# Substitutions in an antibody Fv against a Cytophagales sorting-domain protein

The target is a secretion system C-terminal sorting domain-containing protein from Cytophagales, possibly a single domain of it.

Target sequence: MTKDELVIFYNEPDEKVYVKVPAGLETHYQLSNLSGKILQEAVHEKALHDFDLSGLPEGIYFVIVNQDDVIRSKKIIRNLD

Starting Fv, numbered sequentially along its heavy (H:) and light (L:) chains: VH: QVQLQESGPGLVKPSETLSLTCTVSGFSVTSYNLHWVRQAPGKGLEWLGVIKKSGRTYYNTPFTSRLTISVDTSKNQFSLKLSSVTAADTAVYYCARMDDSTLGHWGQGTLVTVSS VL: EIVLTQSPDFQSVTPKEKVTITCRASQSVLFFLHWYQQKPDQSPKLLIKHADELESGIPSRFSGSGSGTDFTLTINSLEAEDAATYYCQQSVGQSLTFGQGTKLEIK

A model of the two together, with the target as the first chain:
Amino acid sequence: MTKDELVIFYNEPDEKVYVKVPAGLETHYQLSNLSGKILQEAVHEKALHDFDLSGLPEGIYFVIVNQDDVIRSKKIIRNLD
Amino acid sequence: QVQLQESGPGLVKPSETLSLTCTVSGFSVTSYNLHWVRQAPGKGLEWLGVIKKSGRTYYNTPFTSRLTISVDTSKNQFSLKLSSVTAADTAVYYCARMDDSTLGHWGQGTLVTVSS
Amino acid sequence: EIVLTQSPDFQSVTPKEKVTITCRASQSVLFFLHWYQQKPDQSPKLLIKHADELESGIPSRFSGSGSGTDFTLTINSLEAEDAATYYCQQSVGQSLTFGQGTKLEIK
Repeated sequence: MTKDELVIFYNEPDEKVYVKVPAGLETHYQLSNLSGKILQEAVHEKALHDFDLSGLPEGIYFVIVNQDDVIRSKKIIRNLD
Repeated sequence: QVQLQESGPGLVKPSETLSLTCTVSGFSVTSYNLHWVRQAPGKGLEWLGVIKKSGRTYYNTPFTSRLTISVDTSKNQFSLKLSSVTAADTAVYYCARMDDSTLGHWGQGTLVTVSS
Repeated sequence: EIVLTQSPDFQSVTPKEKVTITCRASQSVLFFLHWYQQKPDQSPKLLIKHADELESGIPSRFSGSGSGTDFTLTINSLEAEDAATYYCQQSVGQSLTFGQGTKLEIK
């Protein structure tokens, strides 16, 4: 998975983190808090996955994407509006 | 199923407050970000504002001084008040629910005419 | 404020032809660009979400493409019922914006 094909973006209007990857590859998606606790996760082959943060306190979160043992991650800063 | 329905007066006098209510069914007003959009006759769509699940509101810049969006959880409704209206506020007003960054569910719209 | 500029403003087209409508954003909206169809006296109807994802129930002759600032809606074989006004809409910032609209008419 190249960086041009991976998008991880926190979209504040709907309070979701979107992850876009190439379709058709089994991908493991995780959302964790600062302490490393896994809060949400999914495994599927769809090109788009989202995490709903609307019930979570403000703070730092990490999105971890594992596709064929290639792991990418991104820090997400949630500010409550 | 998911439904939104606008209601309110179809005629409002200049300088008065336009007040509309959106009654929803099939979901709770506290579970989604809820939007108002309007369309002047023969013109394009204009986003007015949102009330988020948290209760926070964001308004389109031209409306920040005149617009109030609120929710009534007991009635499962959310509302729009636009003060100091002029003929320029004549439009069809829509309420809409946001899903995945998109406005996938809309009310049927209600025409509000501002006329003396 | 993110401004969306559609092209063309108006197009008269013959059935079965391919139609292309563009939307240009004043700054990147990534893939958060969506397309709506609105027929006279009706509410807008979501067609394409996230630049290229067809909404459930929408005919496959509709497709979307693009990312960043340049986006395209394509109707691959125009049907008479596709006469409508089409809007792009971005959802990146706190404020949503719509393009000015593209009206399609049937010749």

No experiment stands behind these structures or binding outcomes; all are computed predictions.

## Step 1: H:Asn33His

Which word fits predicted binding after H:Asn33His in CDR-H1: stronger or weaker?

Result: Stronger. Asparagine hydrogen-bonds to the backbone of target Pro13. Histidine bonds to the backbone of target Asp14 instead and rests against Asp14 and Glu15, so its ring probably fits this loop more fully. H:Lys52 also gains a salt bridge to target Glu15, and H:Arg56 a hydrogen bond to the backbone of target Leu80. This variant becomes the parent, the design on which new substitutions are made.

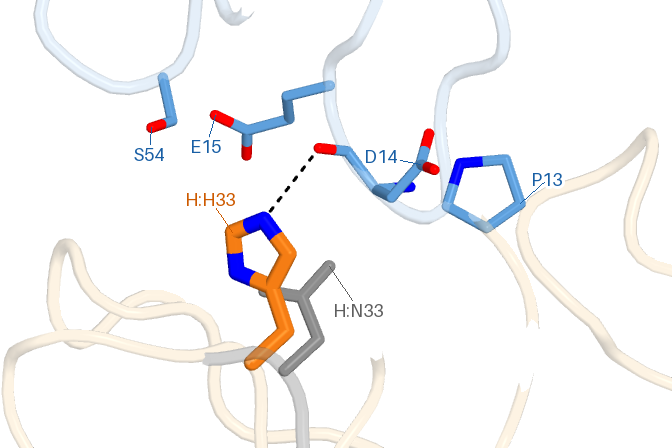
H:Asn33His, with the old side chain gray, the new one orange, and target Pro13, Asp14, Glu15 and Ser54 blue. Each close-up shows one of several predicted models, with close polar atoms joined by dashes; the text follows the consensus of the predictions, so the two can differ.

## Step 2: L:Phe32Val

How does L:Phe32Val in CDR-L1 affect the computed favourability of binding?

Result: It goes down. Phenylalanine lies against target strand residues Phe9, Asn11 and Tyr18, whereas valine reaches only Phe9. A small hydrophobic group apparently cannot cover this patch, and the parent stays.

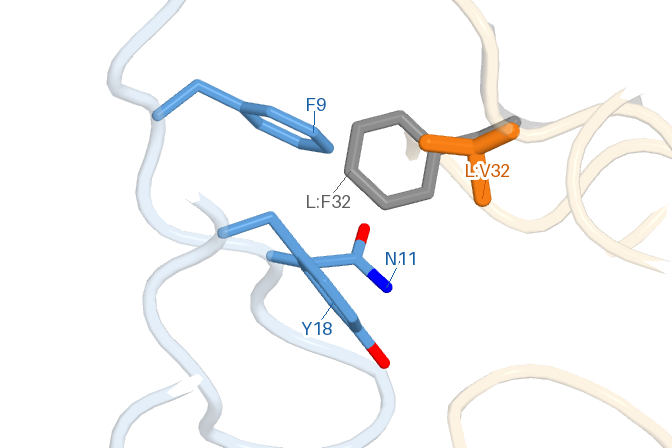
L:Phe32Val beside target Phe9, Asn11 and Tyr18.

## Step 3: H:Lys52Tyr and L:Glu55Ala

Which way does predicted binding move with H:Lys52Tyr in CDR-H2 and L:Glu55Ala in CDR-L2?

Result: Downward. Lysine hydrogen-bonds to the backbone of target Glu12 and pairs with Glu15. Tyrosine trades both for contact with target Pro13, and H:Arg56 loses its bond to target Leu80. Neither L:Glu55 nor L:Ala55 touches the target steadily, which makes the lost lysine the likelier cause, although the effects are not separated. Neither substitution is kept.

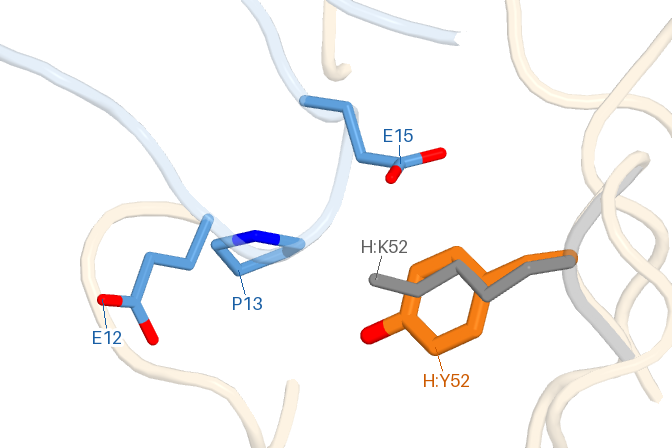
H:Lys52Tyr beside target Glu12, Pro13 and Glu15.

## Step 4: H:Lys53Glu and H:Arg56Asp

Do H:Lys53Glu and H:Arg56Asp, both in CDR-H2, damage modelled binding?

Result: They do, severely. In the parent, H:Lys53 forms a salt bridge with target Asp52 and a hydrogen bond with Ser54, while H:Arg56 bonds to the backbone of target Leu80. The variant cannot be placed reliably, so its contacts are unknown. Repulsion from the target's acidic groups is plausible, but neither reversal can be blamed alone. Both are dropped.

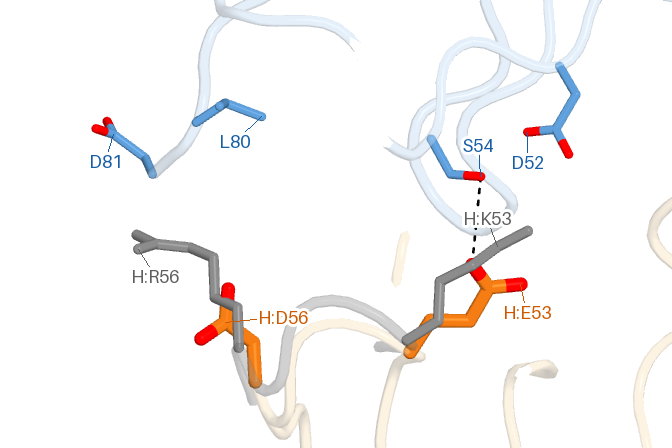
H:Lys53Glu and H:Arg56Asp with target Asp52, Ser54, Leu80 and Asp81.

## Step 5: H:Lys52Asp

A quick check on H:Lys52Asp: is the prediction a gain, a loss or a wash?

Result: A large loss. The lysine that pairs with target Glu15 gives way to a short, negative side chain. No dependable bound structure emerges, so a charge conflict with this acidic loop remains an inference. Lysine stays.

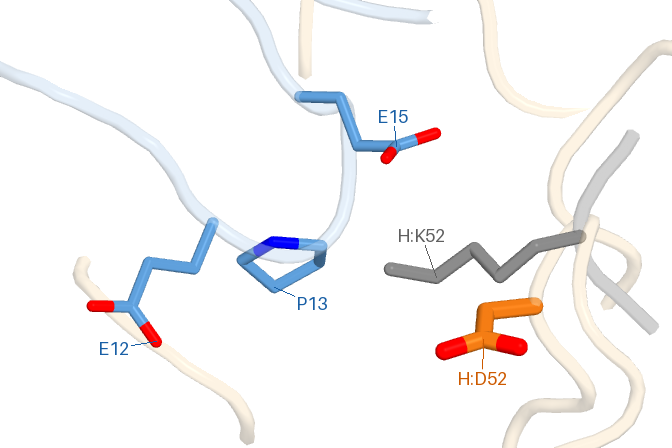
H:Lys52Asp with target Glu12, Pro13 and Glu15.

## Step 6: L:Leu30Glu

How does L:Leu30Glu in CDR-L1 change expected binding?

Result: It boosts it. Both leucine and glutamate lean on target Phe9, and no new salt bridge appears, so the contacts do not explain the improvement. L:Glu30 joins the parent.

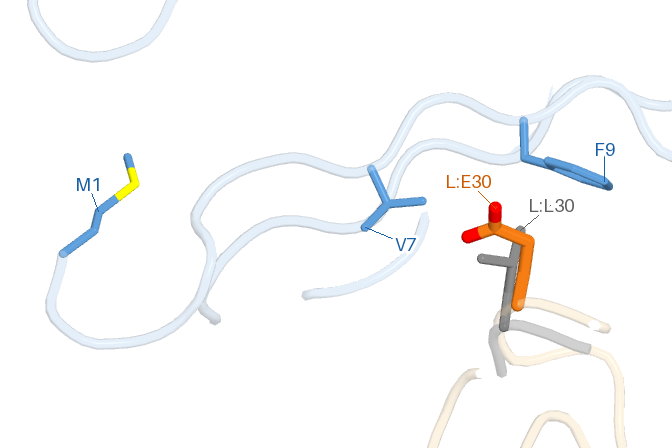
L:Leu30Glu near target Met1, Val7 and Phe9.

## Step 7: H:Arg56Tyr and L:Phe32Asp

Is predicted binding stronger or weaker with H:Arg56Tyr and L:Phe32Asp together?

Result: Far weaker. In the parent, H:Arg56 rests on target Leu80, and L:Phe32 covers target Phe9, Asn11 and Tyr18. The variant's placement is uncertain. A carboxylate probably suits that aromatic patch poorly, though the heavy-chain substitution may contribute too. The parent is unchanged.

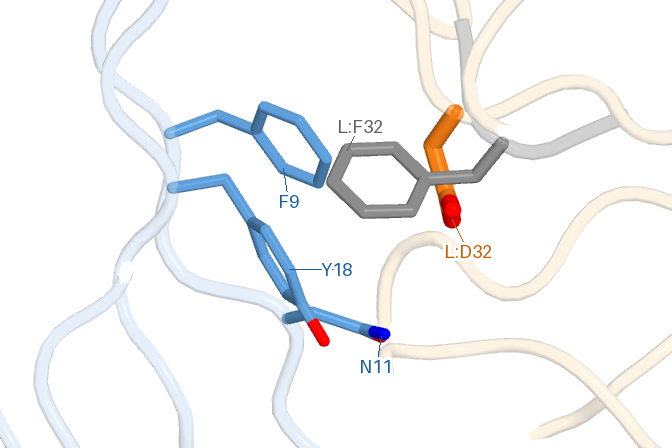
L:Phe32Asp with target Phe9, Asn11 and Tyr18.

## Step 8: L:Gln94Phe

What happens to the computed favourability of binding with L:Gln94Phe in CDR-L3?

Result: It falls. Glutamine only grazes target Glu12 and Pro13, while phenylalanine settles against Glu12. Elsewhere, H:His33 gains contact with target Glu15, and the H:Asp100 backbone bonds to target Tyr18. These added contacts leave the decline unexplained, and glutamine remains.

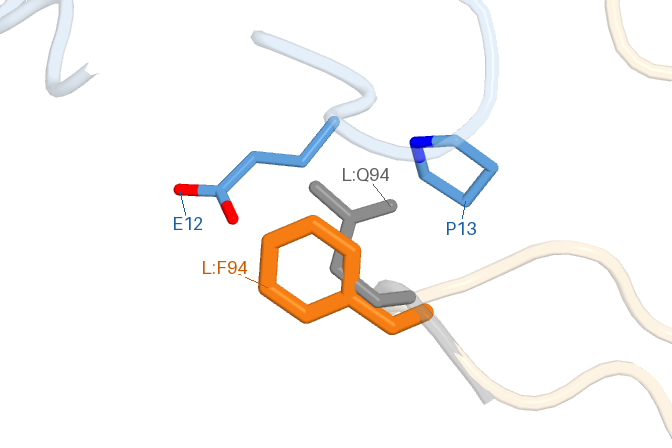
L:Gln94Phe beside target Glu12 and Pro13.

## Step 9: L:Leu96Asn

In which direction does L:Leu96Asn in CDR-L3 move modelled binding?

Result: Sharply downward. Leucine sits against target Pro13, but polar asparagine finds no lasting contact. H:Met98 also leaves that proline, H:Lys52 loses its bridge to target Glu15, and H:Arg56 leaves target Leu80. The nonpolar leucine may help seat the target loop against both chains, and it is retained.

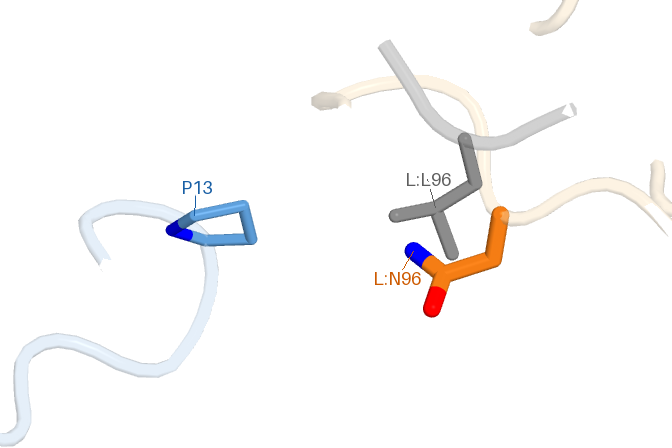
L:Leu96Asn near target Pro13.

## Step 10: L:Gln94Leu

Does L:Gln94Leu harm predicted binding?

Result: It does. Glutamine brushes target Glu12 and Pro13, and leucine merely skims Pro13. Such faint contacts offer little explanation. The parent keeps glutamine.

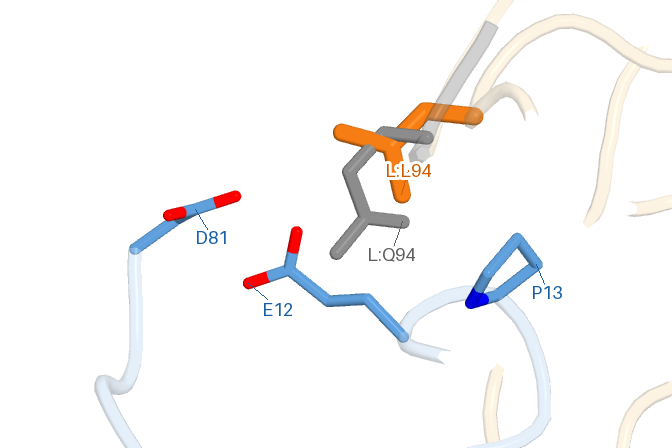
L:Gln94Leu with target Glu12, Pro13 and Asp81.

## Step 11: H:Lys52Arg and L:Gln94Leu

Gain, loss or wash: what is predicted for H:Lys52Arg with L:Gln94Leu?

Result: A large loss. Arginine keeps the hydrogen bond to the backbone of target Glu12 but touches Glu15 without forming a salt bridge. L:Leu94 rests on target Glu12. Leucine alone costs less in step 10, so arginine appears to add harm, perhaps because the charge must be precisely positioned. The pair is discarded.

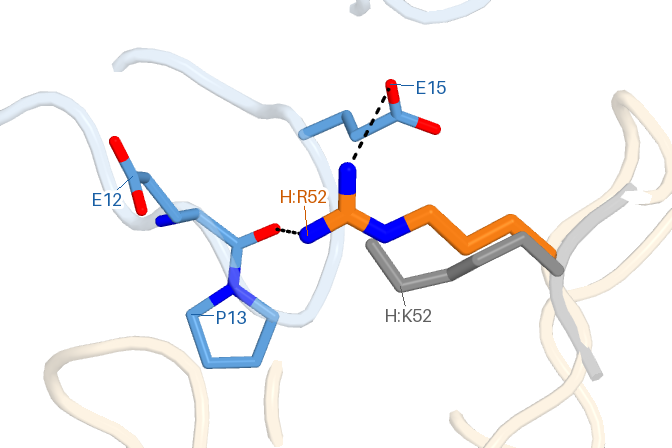
H:Lys52Arg beside target Glu12, Pro13 and Glu15.

## Step 12: H:Lys52Asn

Briefly, what does H:Lys52Asn do to expected binding?

Result: It erodes it badly. Asparagine has neither the charge nor the reach that lysine uses to meet target Glu15. That is a likely cause, although the modelled complex is too uncertain to show new contacts. Lysine stays.

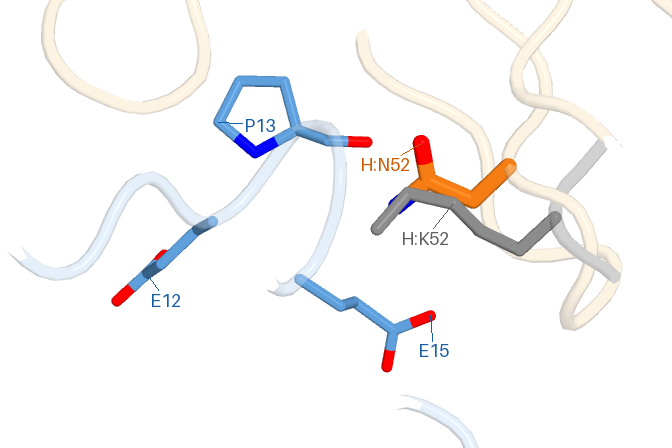
H:Lys52Asn with target Glu12, Pro13 and Glu15.

## Step 13: L:Ser95Pro

Stronger or weaker: which describes predicted binding with L:Ser95Pro in CDR-L3?

Result: Stronger. Neither serine nor proline touches the target consistently, but neighbouring L:Gln94 now settles onto target Pro13. Proline restricts the backbone and may hold CDR-L3 in a useful shape. The gain comes although H:Met98 leaves target Pro13 and L:Asp52 loses its salt bridge to target Lys20. L:Pro95 is carried forward.

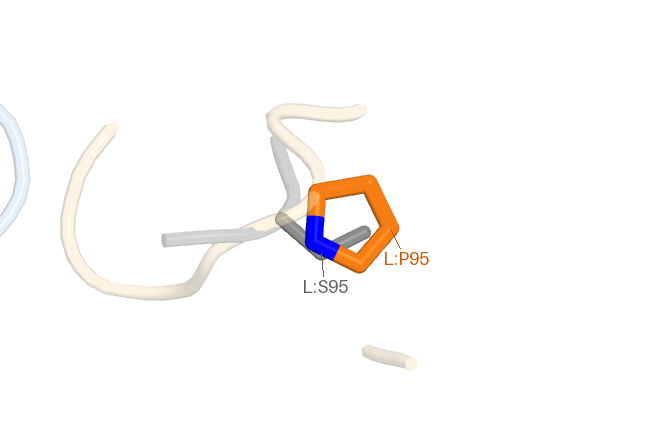
L:Ser95Pro, with no target residue close enough to draw.

## Step 14: H:Asp100Asn

How does the computed favourability of binding respond to H:Asp100Asn in CDR-H3?

Result: It stays about the same. Aspartate pairs with target Lys16 but sits near the like charge of target Asp50. Neutral asparagine hydrogen-bonds to that lysine, so lost attraction and relieved repulsion may cancel. Meanwhile, H:Arg56 takes over the bridge to target Glu15 from H:Lys52. The parent is unchanged.

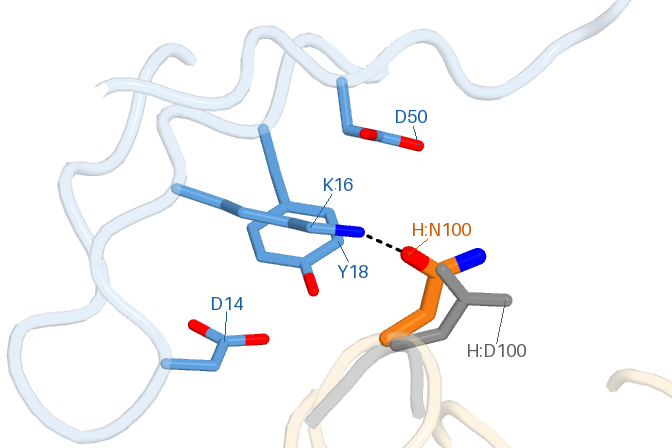
H:Asp100Asn among target Asp14, Lys16, Tyr18 and Asp50.

## Step 15: L:Ser91Ile

Where does predicted binding go with L:Ser91Ile in CDR-L3?

Result: Steeply downward. Isoleucine preserves serine's backbone hydrogen bond to target Asn11 and adds contact with Pro13. However, L:Phe32 loses target Asn11 and L:Leu96 loses target Pro13, suggesting that the branched side chain crowds its neighbours. Serine is retained.

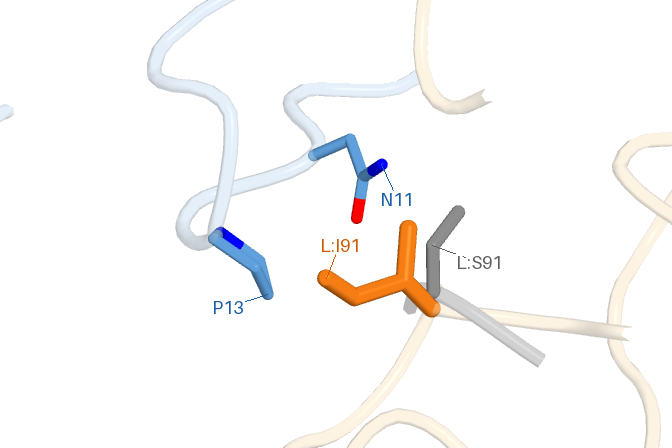
L:Ser91Ile beside target Asn11 and Pro13.

## Step 16: H:Asp100Lys and L:Gln94Leu

Does combining H:Asp100Lys with L:Gln94Leu damage modelled binding?

Result: It doesn't; predicted binding improves. Lysine reverses aspartate's arrangement, bridging to target Asp50 while lying near the like charge of target Lys16. L:Leu94 keeps glutamine's contact with target Pro13, although L:Leu96 loses its own. The new salt bridge may help, and leucine, unfavourable in step 10, may fit better beside L:Pro95. Neither is tested alone on this parent, so the credit belongs to the pair. Both are carried forward.

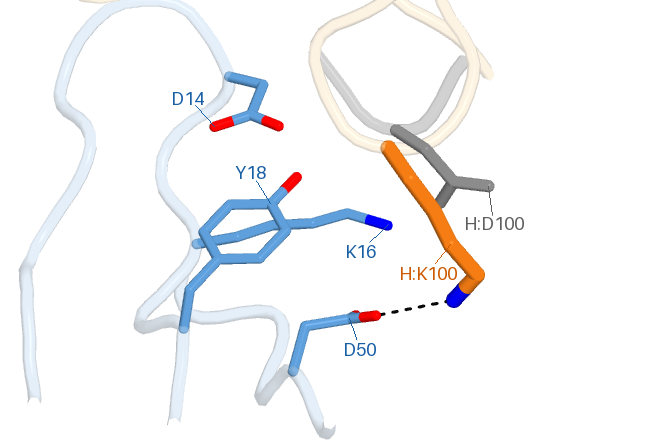
H:Asp100Lys among target Asp14, Lys16, Tyr18 and Asp50.

## Step 17: L:Phe32Tyr

A quick check on L:Phe32Tyr: predicted gain, loss or wash?

Result: Loss. Tyrosine still covers target Phe9, Asn11 and Tyr18, but adjacent L:Phe31 loses target Val7 and Tyr18. The added hydroxyl may disturb how the two rings sit. New contacts from H:Lys52 and L:Leu94 to target Glu12, and from H:Met98 to target Pro13, apparently fail to compensate. Phenylalanine stays.

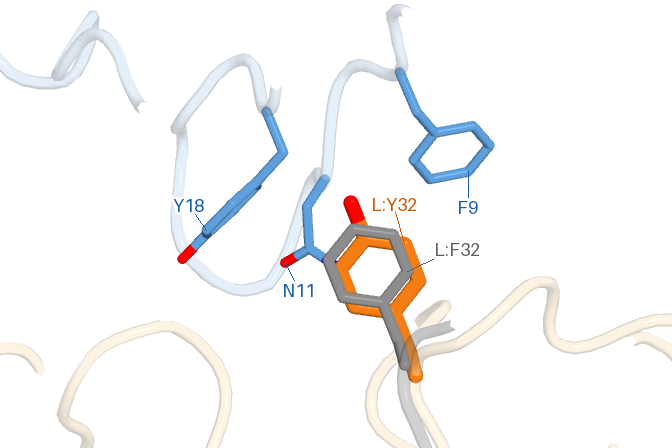
L:Phe32Tyr beside target Phe9, Asn11 and Tyr18.

## Step 18: H:Lys100Val and L:Leu94Val

In short, how do H:Lys100Val and L:Leu94Val change expected binding?

Result: They erode it greatly. H:Val100 cannot form lysine's bridge to target Asp50 and only grazes target Asp14, Lys16, Tyr18 and Asp50. H:Lys52 also loses its bridge to target Glu15, while L:Val94 still meets target Pro13. Lost charge pairing is a plausible cause, but neither valine is isolated. Both are dropped.

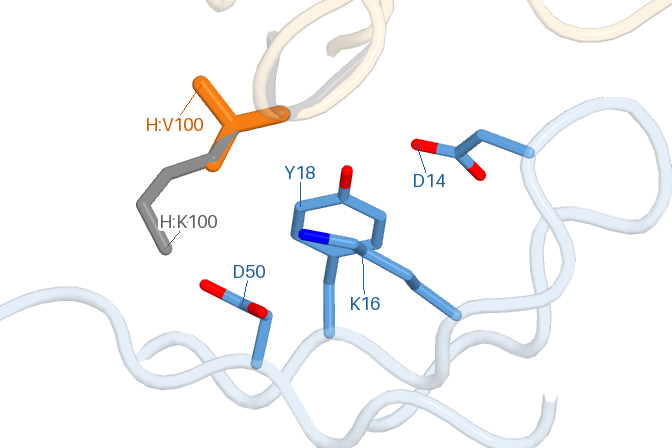
H:Lys100Val among target Asp14, Lys16, Tyr18 and Asp50.

## The resulting design and what the target wants

The best design is the parent from step 16, carrying H:Asn33His, H:Asp100Lys, L:Leu30Glu, L:Gln94Leu and L:Ser95Pro. It is predicted to bind far better than the start, and its interface is modelled with confidence.

Final sequence: VH: QVQLQESGPGLVKPSETLSLTCTVSGFSVTSYHLHWVRQAPGKGLEWLGVIKKSGRTYYNTPFTSRLTISVDTSKNQFSLKLSSVTAADTAVYYCARMDKSTLGHWGQGTLVTVSS VL: EIVLTQSPDFQSVTPKEKVTITCRASQSVEFFLHWYQQKPDQSPKLLIKHADELESGIPSRFSGSGSGTDFTLTINSLEAEDAATYYCQQSVGLPLTFGQGTKLEIK

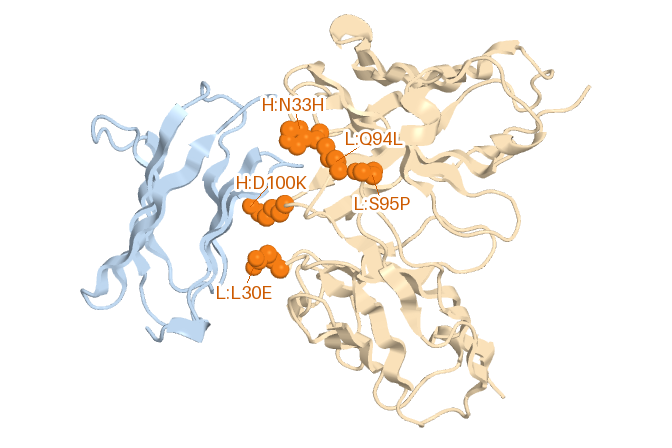
The whole final complex, with the target pale blue, the binder pale orange and side chains that differ from the start as orange spheres.

On the target's strands, the predictions favour aromatic cover: L:Phe31 over target Val7, Tyr18, Lys20 and Leu48, and L:Phe32 over target Phe9, Asn11 and Tyr18. Beside them, L:Glu30 is preferred to leucine for reasons the contacts do not reveal.

At the target's acidic loop and adjoining strand, they favour H:His33 against target Asp14 and specifically lysine at H:52, reaching target Glu12 and Glu15. Other positive side chains meet acidic partners nearby, H:Lys53 with target Asp52 and H:Lys100 with target Asp50, though the support for these comes from paired substitutions.

Around target Pro13, they favour a small L:Ser91, a rigid L:Pro95 and a nonpolar L:Leu96, even though that leucine's direct contact is absent from the final model. L:Leu94 is supported only in company with L:Pro95 and H:Lys100.

The predictions argue against acidic substitutions in CDR-H2, a smaller or more polar residue at L:32, and branched bulk at L:91. Even conservative exchanges, such as arginine for H:Lys52 or tyrosine for L:Phe32, are expected to weaken binding.